# Mutating a minibinder against a Pseudomonadota transcriptional regulator

Our target is a transcriptional regulator from Pseudomonadota.

Here is its sequence, which may cover just one domain: MKQSEAILRLNAWDLKGHYIFQHRDLKKIFHEDTERNLNETLKRLVKNQILERVARGIYLYTLSKDRFSANTLEIIAKTLRRGEYSYVSLESALSEYGAISQIPVDRLTVMTTGRKGEYKTRYGVIEFTHTKKSVPDIIDSIRSVGRPLRVATEETAIRDLKRVGRNVHLIID

And here is the 74-residue minibinder we start from: SEEMIEYLREIFGEDVEDFFADLLFDGMGEEEIFEFFKKYEDMTLDDLEEAYDEFLQQHGGEPTIADFEDFLEQ

A model of the two together, with the target as the first chain:
């Protein structure tokens, strides 16, 4: 696909608030491309800095006004564990509540039903910790805050940190 | 090819297409990727994806199928 046509389509999605894409999304957007041609189109768009590959299979439209917003890192995290239940907890949640002292500001700590892992991106570091909580227990422990990820209640974030067994001495007394 | 992808969908499910495309993006060859999936058909797609993400976190430079196979056999 021509780069000028790709930019027009990516910009149209960005105007709707969609600036981070999985490969399957780009397959639908660039549907005229065969799989081989799609790979070449994506490589060209990344080489020319129209798209940024922010993680395996995740591409960000670099001309988006939302590129450096706080939502970007959470959208990446949500996408990395698509199909799982994930919520902001631990140090990140406690920092938002003002319940923990002195943590790195460029790190997002996420509890997930998916696998653990650490992902370093240009937008910050995502740290996944696995939870064995049932889905009903997770739902009872989190709240919607108008962001890509839901956030643990303060009580749950404290319990999650204690179970992980780190930085507990930093909880504000 | 579409025949390769259809074969792999029957083994790994529909999500294998996205992982196949990720390996293509990383510079691996289409035939090489297909033979890799056939070799590891006893693993789940989720386990292969998890292993690859871990491999990428540790691997400096361009990943290859051979390097990833070495990682899996550790």
């Amino acid at each position: 696909m021509k780069q000028s046509e790709a930019i027009l389509r990516l910009n149209a999605w960005d105007l709707k608030g969609h600036y981070i894409f999985q490969h399957r999304d780009l397959k639908k957007i660039f549907h005229e491309d065969t799989e081989r041609n799609l790979n070449e189109t994506l490589k060209r768009l990344v080489k020319n800095q129209i798209l940024e590959r922010v993680a395996r299979g995740i591409y960000l439209y670099t001309l988006s006004k939302d590129r450096f917003s706080a939502n970007t890192l959470e959208i990446i995290a949500k996408t990395l564990r698509r199909g799982e239940y994930s919520y902001v907890s631990l140090e990140s949640a406690l920092s938002e509540y003002g319940a923990i002292s002195q943590i790195p500001v460029d790190r997002l700590t996420v509890m997930t039903t998916g696998r653990k892992g650490e992902y370093k991106t240009r937008y910050g570091v995502i740290e996944f910790t696995h939870t064995k909580k049932s889905v009903p227990d997770i739902i009872d422990s989190i709240r919607s805050v108008g962001r890509p990820l839901r956030v643990a209640t303060e009580e749950t974030a404290i319990r999650d940190l204690k179970r992980v067994g780190r930085n507990v001495h930093l909880i504000i007394d | 090819s579409e025949e390769m992808i259809e074969y792999l969908r029957e083994i790994f499910g529909e999500d294998v297409e996205d992982f196949f495309a990720d390996l293509l993006f990383d510079g691996m060859g289409e035939e090489e990727i297909f033979e890799f999936f056939k070799k590891y058909e006893d693993m789940t797609l989720d386990d292969l994806e998890e292993a690859y993400d871990e491999f990428l976190q540790q691997h400096g430079g361009e990943p290859t199928i051979a390097d990833f196979e070495d990682f899996l056999e550790q």

Every structure and binding effect you will meet comes from computation, and none has been measured.

## D53E

We begin with D53E, in the binder's fourth helix, and the modelled interaction gets weaker. The original aspartate forms salt bridges with the target's R56 and R115, and it both hydrogen-bonds to the target's Y119 and rests against it. With glutamate, the binder cannot be placed reliably, so we have no new contacts to inspect.

Notice that the charge is the same and the side chain is just one methylene longer. That suggests reach matters here, with the extra carbon carrying the carboxylate out of line with its partners. We keep D53.

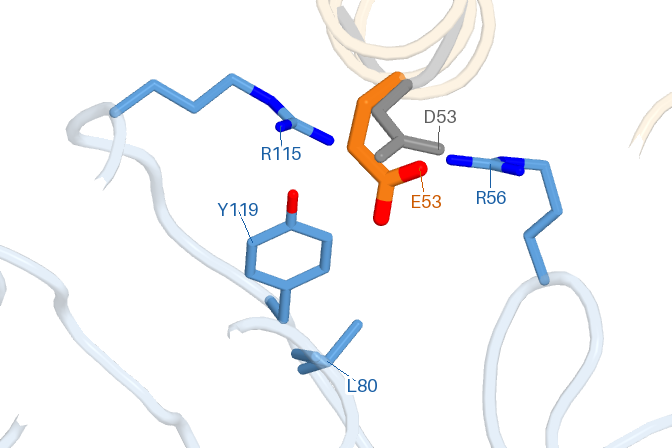
D53E is laid onto the earlier pose near target residues R56, L80, R115 and Y119, with the old side chain gray, the new one orange and the target's residues blue. The close-ups each come from a single predicted structure, whose polar contacts are dashed; some don't hold up in repeat predictions, and the text doesn't count them.

## G60D

Next comes G60D, in a binder loop, and predicted affinity stays about where it was in the starting design. Neither the glycine nor the aspartate keeps up a contact with the target. Elsewhere, the binder's E49 picks up a salt bridge to the target's R115, but an added contact need not make a better design overall. The glycine stays.

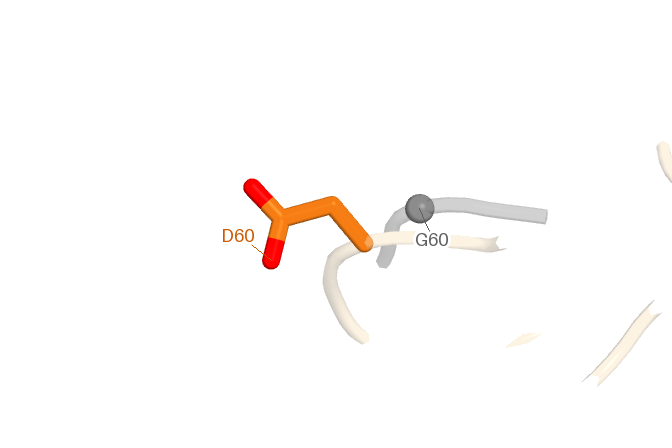
G60D is shown on the binder, with no target residue near enough to draw.

## E73N

With E73N, near the end of the binder's fifth helix, the modelled interface improves. This position has no lasting contact with the target before or after, so the contacts do not explain the gain. Removing a negative charge near the C-terminus of a very acidic protein might help its helix, but that is only a guess. This becomes the best design so far, and we carry N73 forward.

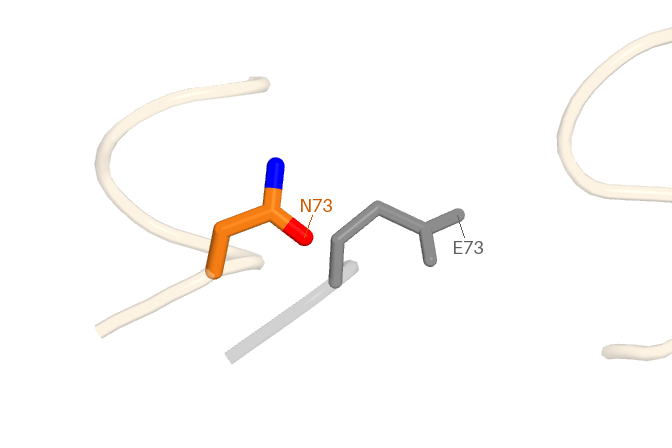
Here is E73N, with no target residue within drawing distance.

## D47E

On that background we try D47E, in the fourth helix, and the predicted effect is essentially neutral. Neither acid engages the target in a sustained way. Compare this with D53E: the same lengthening is costly there and tolerated here, presumably because binder position 47 has no partners to stay aligned with. We leave it as aspartate.

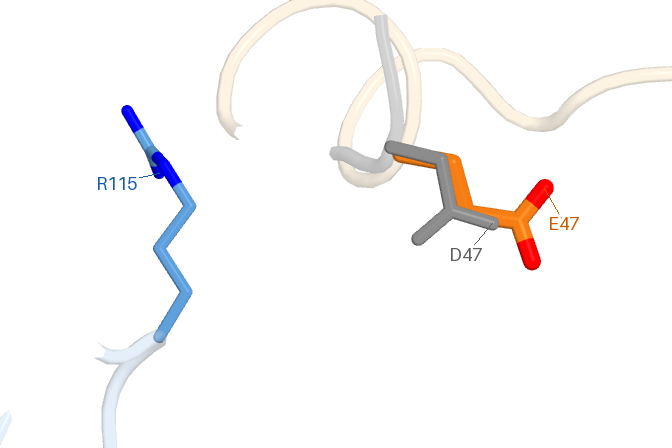
D47E appears alongside the target's R115.

## F25E

Now we move to the binder's second helix for F25E, and predicted affinity is far lower than for the best design so far. The phenylalanine nestles among the target's L42, K43, V46, R53 and Y59, and makes a backbone hydrogen bond to the target's N39. The glutamate design has no dependable bound arrangement.

You might expect an acid to suit a patch containing lysine and arginine. But those side chains have long hydrocarbon stems, which can join leucine, valine and tyrosine in a largely nonpolar surface. The likely trouble is that we give up a ring that covers this surface for a charge that prefers water. We keep F25.

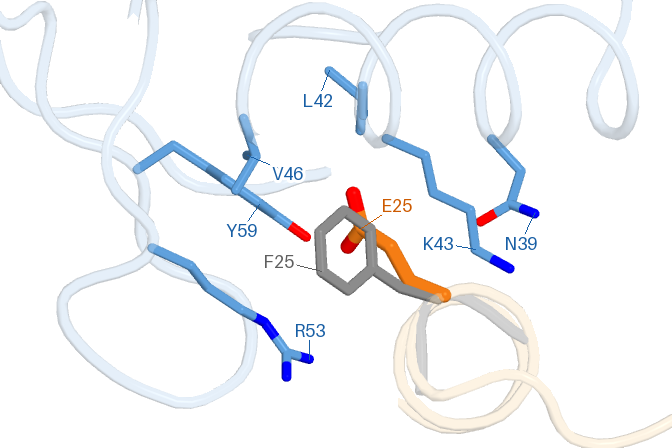
F25E is overlaid on the earlier pose among the target's N39, L42, K43, V46, R53 and Y59.

## A21V

One helical turn back, we make A21V, and the modelled interface deteriorates sharply. The alanine sits against the target's H23, whereas with valine the prediction no longer settles on a convincing complex. Valine adds only two methyl groups, but it branches right beside the backbone and is less comfortable in a helix. A reasonable reading is that the two proteins approach too closely here to admit that bulk. Alanine stays.

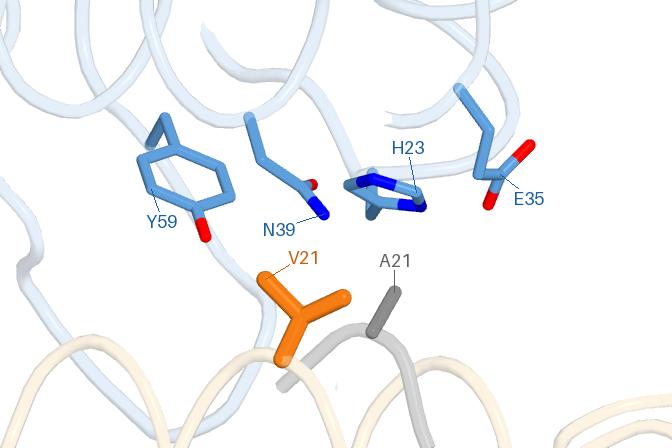
A21V is seen with the target's H23, E35, N39 and Y59.

## E50Q

Back on the fourth helix, E50Q leaves the modelled interaction about as strong as before. The glutamate leans on the target's R115, and the glutamine does the same. The two have nearly the same shape, so this particular contact seems not to depend on charge. With nothing gained, we retain E50.

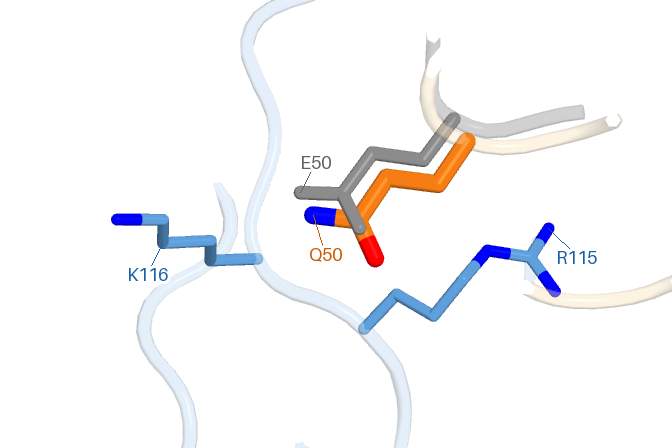
E50Q is drawn beside the target's R115 and K116.

## F19D

What about F19D, in the second helix? The predicted effect is strongly negative. The phenylalanine lies against the target's R56, and once it becomes aspartate, the binder's position on the target is uncertain.

An aromatic ring is a good neighbor for arginine, offering a broad face to its stem or its flat, charged head. That arginine also already has acidic partners in the binder's D22, E49 and D53. Another acid probably adds repulsion among them while taking away the packing. We hold on to F19.

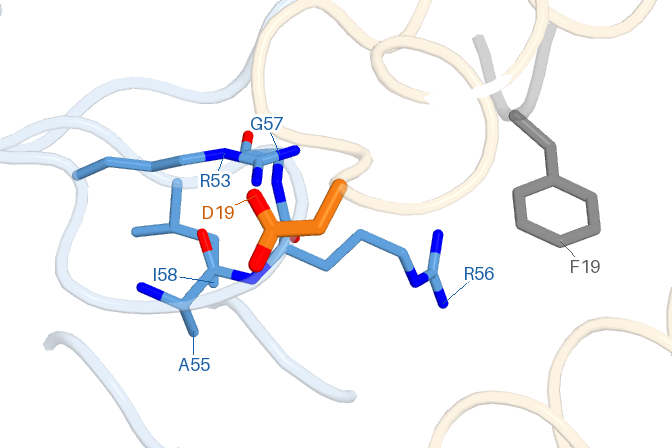
F19D is superimposed on the earlier pose, with the target's R53, A55, R56, G57 and I58.

## Q57N

We turn to Q57N, toward the end of the fourth helix, and predicted affinity is higher. In the best design so far, the glutamine hydrogen-bonds to the backbone of the target's K120. The asparagine, one methylene shorter, bonds to the backbone of the target's E118 instead. Meanwhile, the binder's E50 gains packing and a salt bridge with the target's K116.

Side-chain amides pair well with exposed backbone, and the shorter one may let this helix sit more favorably. We cannot tell whether the shifted hydrogen bond or the new salt bridge matters more. We adopt the mutation and now build on Q57N/E73N.

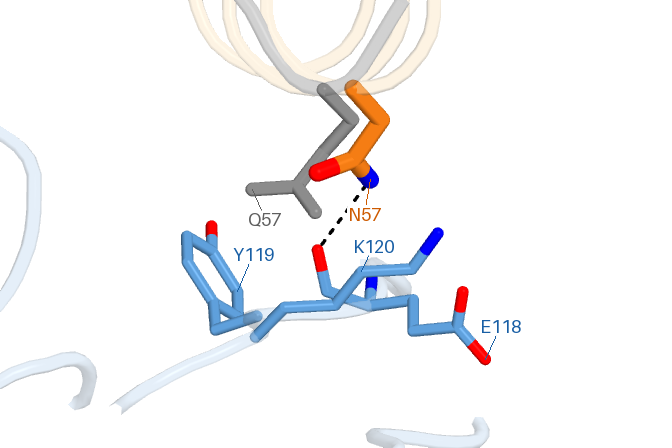
Q57N is pictured with the target's E118, Y119 and K120.

## D53L

We return to binder position 53 with D53L, and the modelled interaction gets much weaker. Leucine branches at the same carbon as aspartate, but it cannot form the salt bridges to the target's R56 and R115 or the hydrogen bond to its Y119. No trustworthy pose emerges. Roughly matching the shape is apparently not enough without the polar chemistry, so we discard this design.

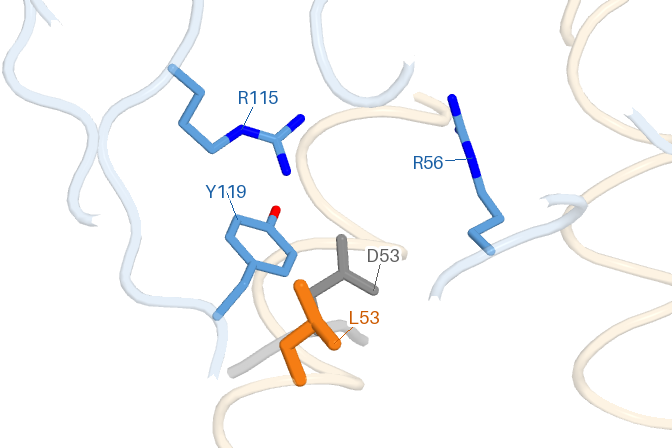
D53L is displayed with the target's R56, R115 and Y119.

## F19E

With F19E, in the second helix, predicted affinity drops a long way. We again remove the ring that rests on the target's R56, and again the binding geometry is left unresolved. Glutamate reaches farther than aspartate, so the earlier loss is unlikely to be a matter of an acid falling short. Both results point to a need for nonpolar bulk, which might also support the binder's own fold. The phenylalanine remains.

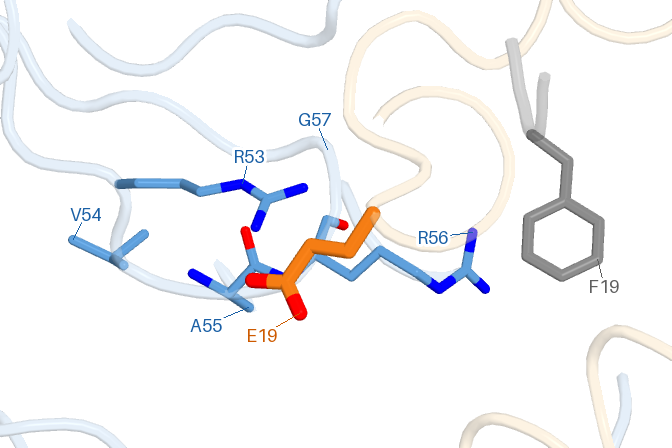
F19E is placed on the earlier pose next to the target's R53, V54, A55, R56 and G57.

## D53I

Our next design carries D53I, and its modelled interface is far poorer than that of the best design so far. Like leucine, isoleucine has no polar group to offer the target's R56, R115 or Y119, and it yields no reliable complex.

Take the three replacements together. The longer acid is plainly unfavorable, and both hydrocarbons are heavily so. We can infer that this site prefers a negative charge delivered at aspartate's length, and we keep D53.

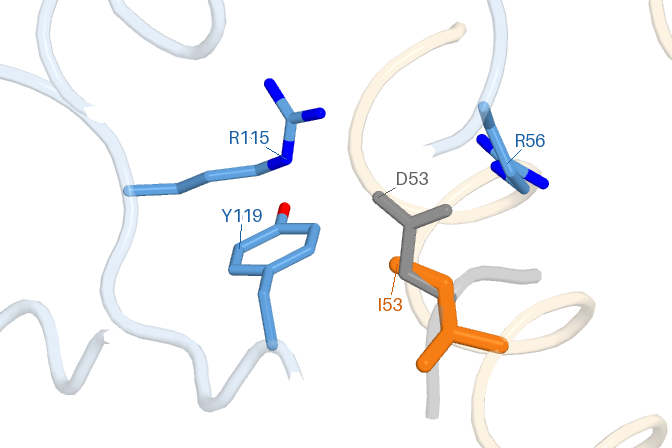
This view shows D53I with the target's R56, R115 and Y119.

## E49R

Now we reverse a charge in the fourth helix with E49R, which has a large negative predicted effect. At this stage, the glutamate lies against both R56 and R115 of the target and forms a salt bridge with each. With arginine in its place, we get no well-defined placement of the binder. Most likely we have traded attraction for repulsion, and the larger side chain may crowd the site too. E49 stays.

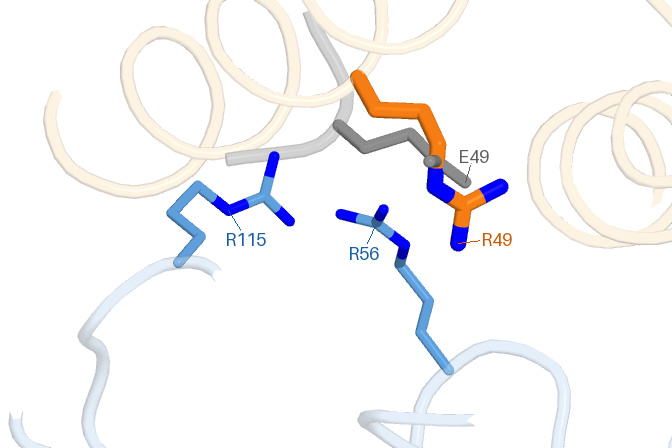
E49R is shown with the target's R56 and R115.

## D22W

When we put D22W into the second helix, the modelled interaction weakens greatly. The aspartate touches the target's R56, forms a salt bridge with it, and makes a backbone hydrogen bond to the target's R53. The tryptophan design gives no pose we can rely on.

So although a ring at binder position 19 suits that same R56, this ring at position 22 does not. The lost charge, the much greater size, or both could be responsible. We retain the aspartate.

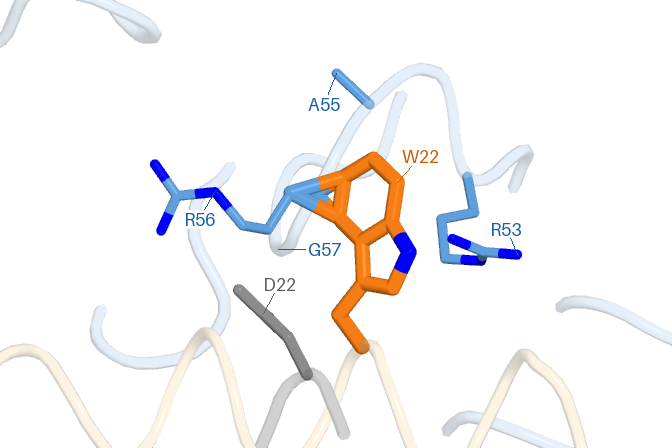
D22W appears with the target's R53, A55, R56 and G57.

## E69M

In the fifth helix we make E69M, and the modelled interaction gets stronger. Neither glutamate nor methionine holds a contact with the target. The visible change is elsewhere: the binder's F25 regains its backbone hydrogen bond to the target's N39, which is present at the start but missing from the best design so far.

Methionine favors helices and removes another negative charge, so it may steady the binder, though the contacts do not tell us how the effect arises. We keep M69.

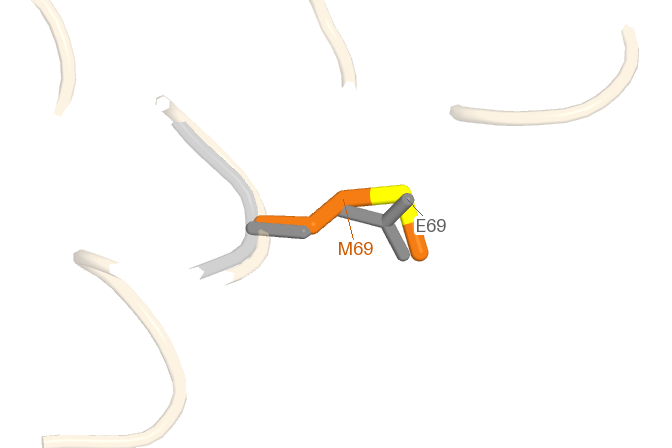
E69M is seen on the binder, with no target residue close enough to include.

## Q57N/E69M/E73N

The best design overall carries Q57N/E69M/E73N. Its predicted affinity is far higher than that of the starting design, and its interface is modelled with confidence.

Here is its sequence: SEEMIEYLREIFGEDVEDFFADLLFDGMGEEEIFEFFKKYEDMTLDDLEEAYDEFLNQHGGEPTIADFMDFLNQ

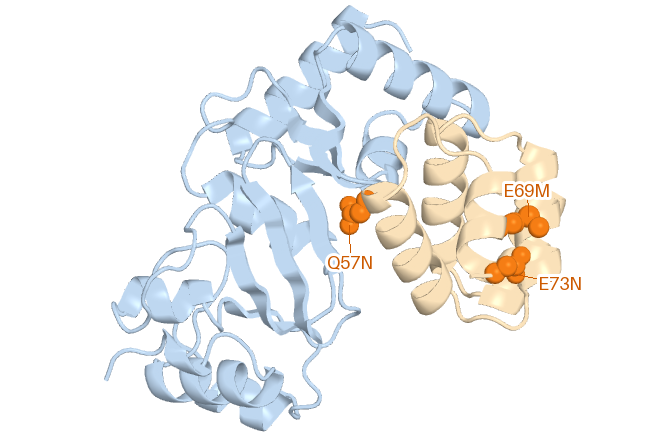
The whole complex shows the target in pale blue and the binder in pale orange, with the Q57N/E69M/E73N side chains as orange spheres.

So what does this target want from a binder? The predictions favor well-placed acids and aromatic rings on the binder's second and fourth helices. The target's R56 is the focus, with salt bridges from the binder's D22, E49 and D53 and packing from its F19 and Y52. At binder position 53, which also hydrogen-bonds to the target's Y119, aspartate is preferred to every alternative tried.

They also favor phenylalanine at binder position 25 for the nonpolar patch, a small alanine at 21 against the target's H23, and a short amide at 57 to meet the target's backbone. Around these, the binder's E17, D26 and E50 pair with the target's K27, R53 and K116, respectively, although no design here shows those bridges to be essential.

The predictions argue against swapping the rings at 19 and 25 for acids, adding bulk at 21 or 22, reversing the charge at 49, and lengthening the acid at 53 or making it nonpolar. They favor leaving that central set intact, with uncharged methionine and asparagine at 69 and 73, away from the interface.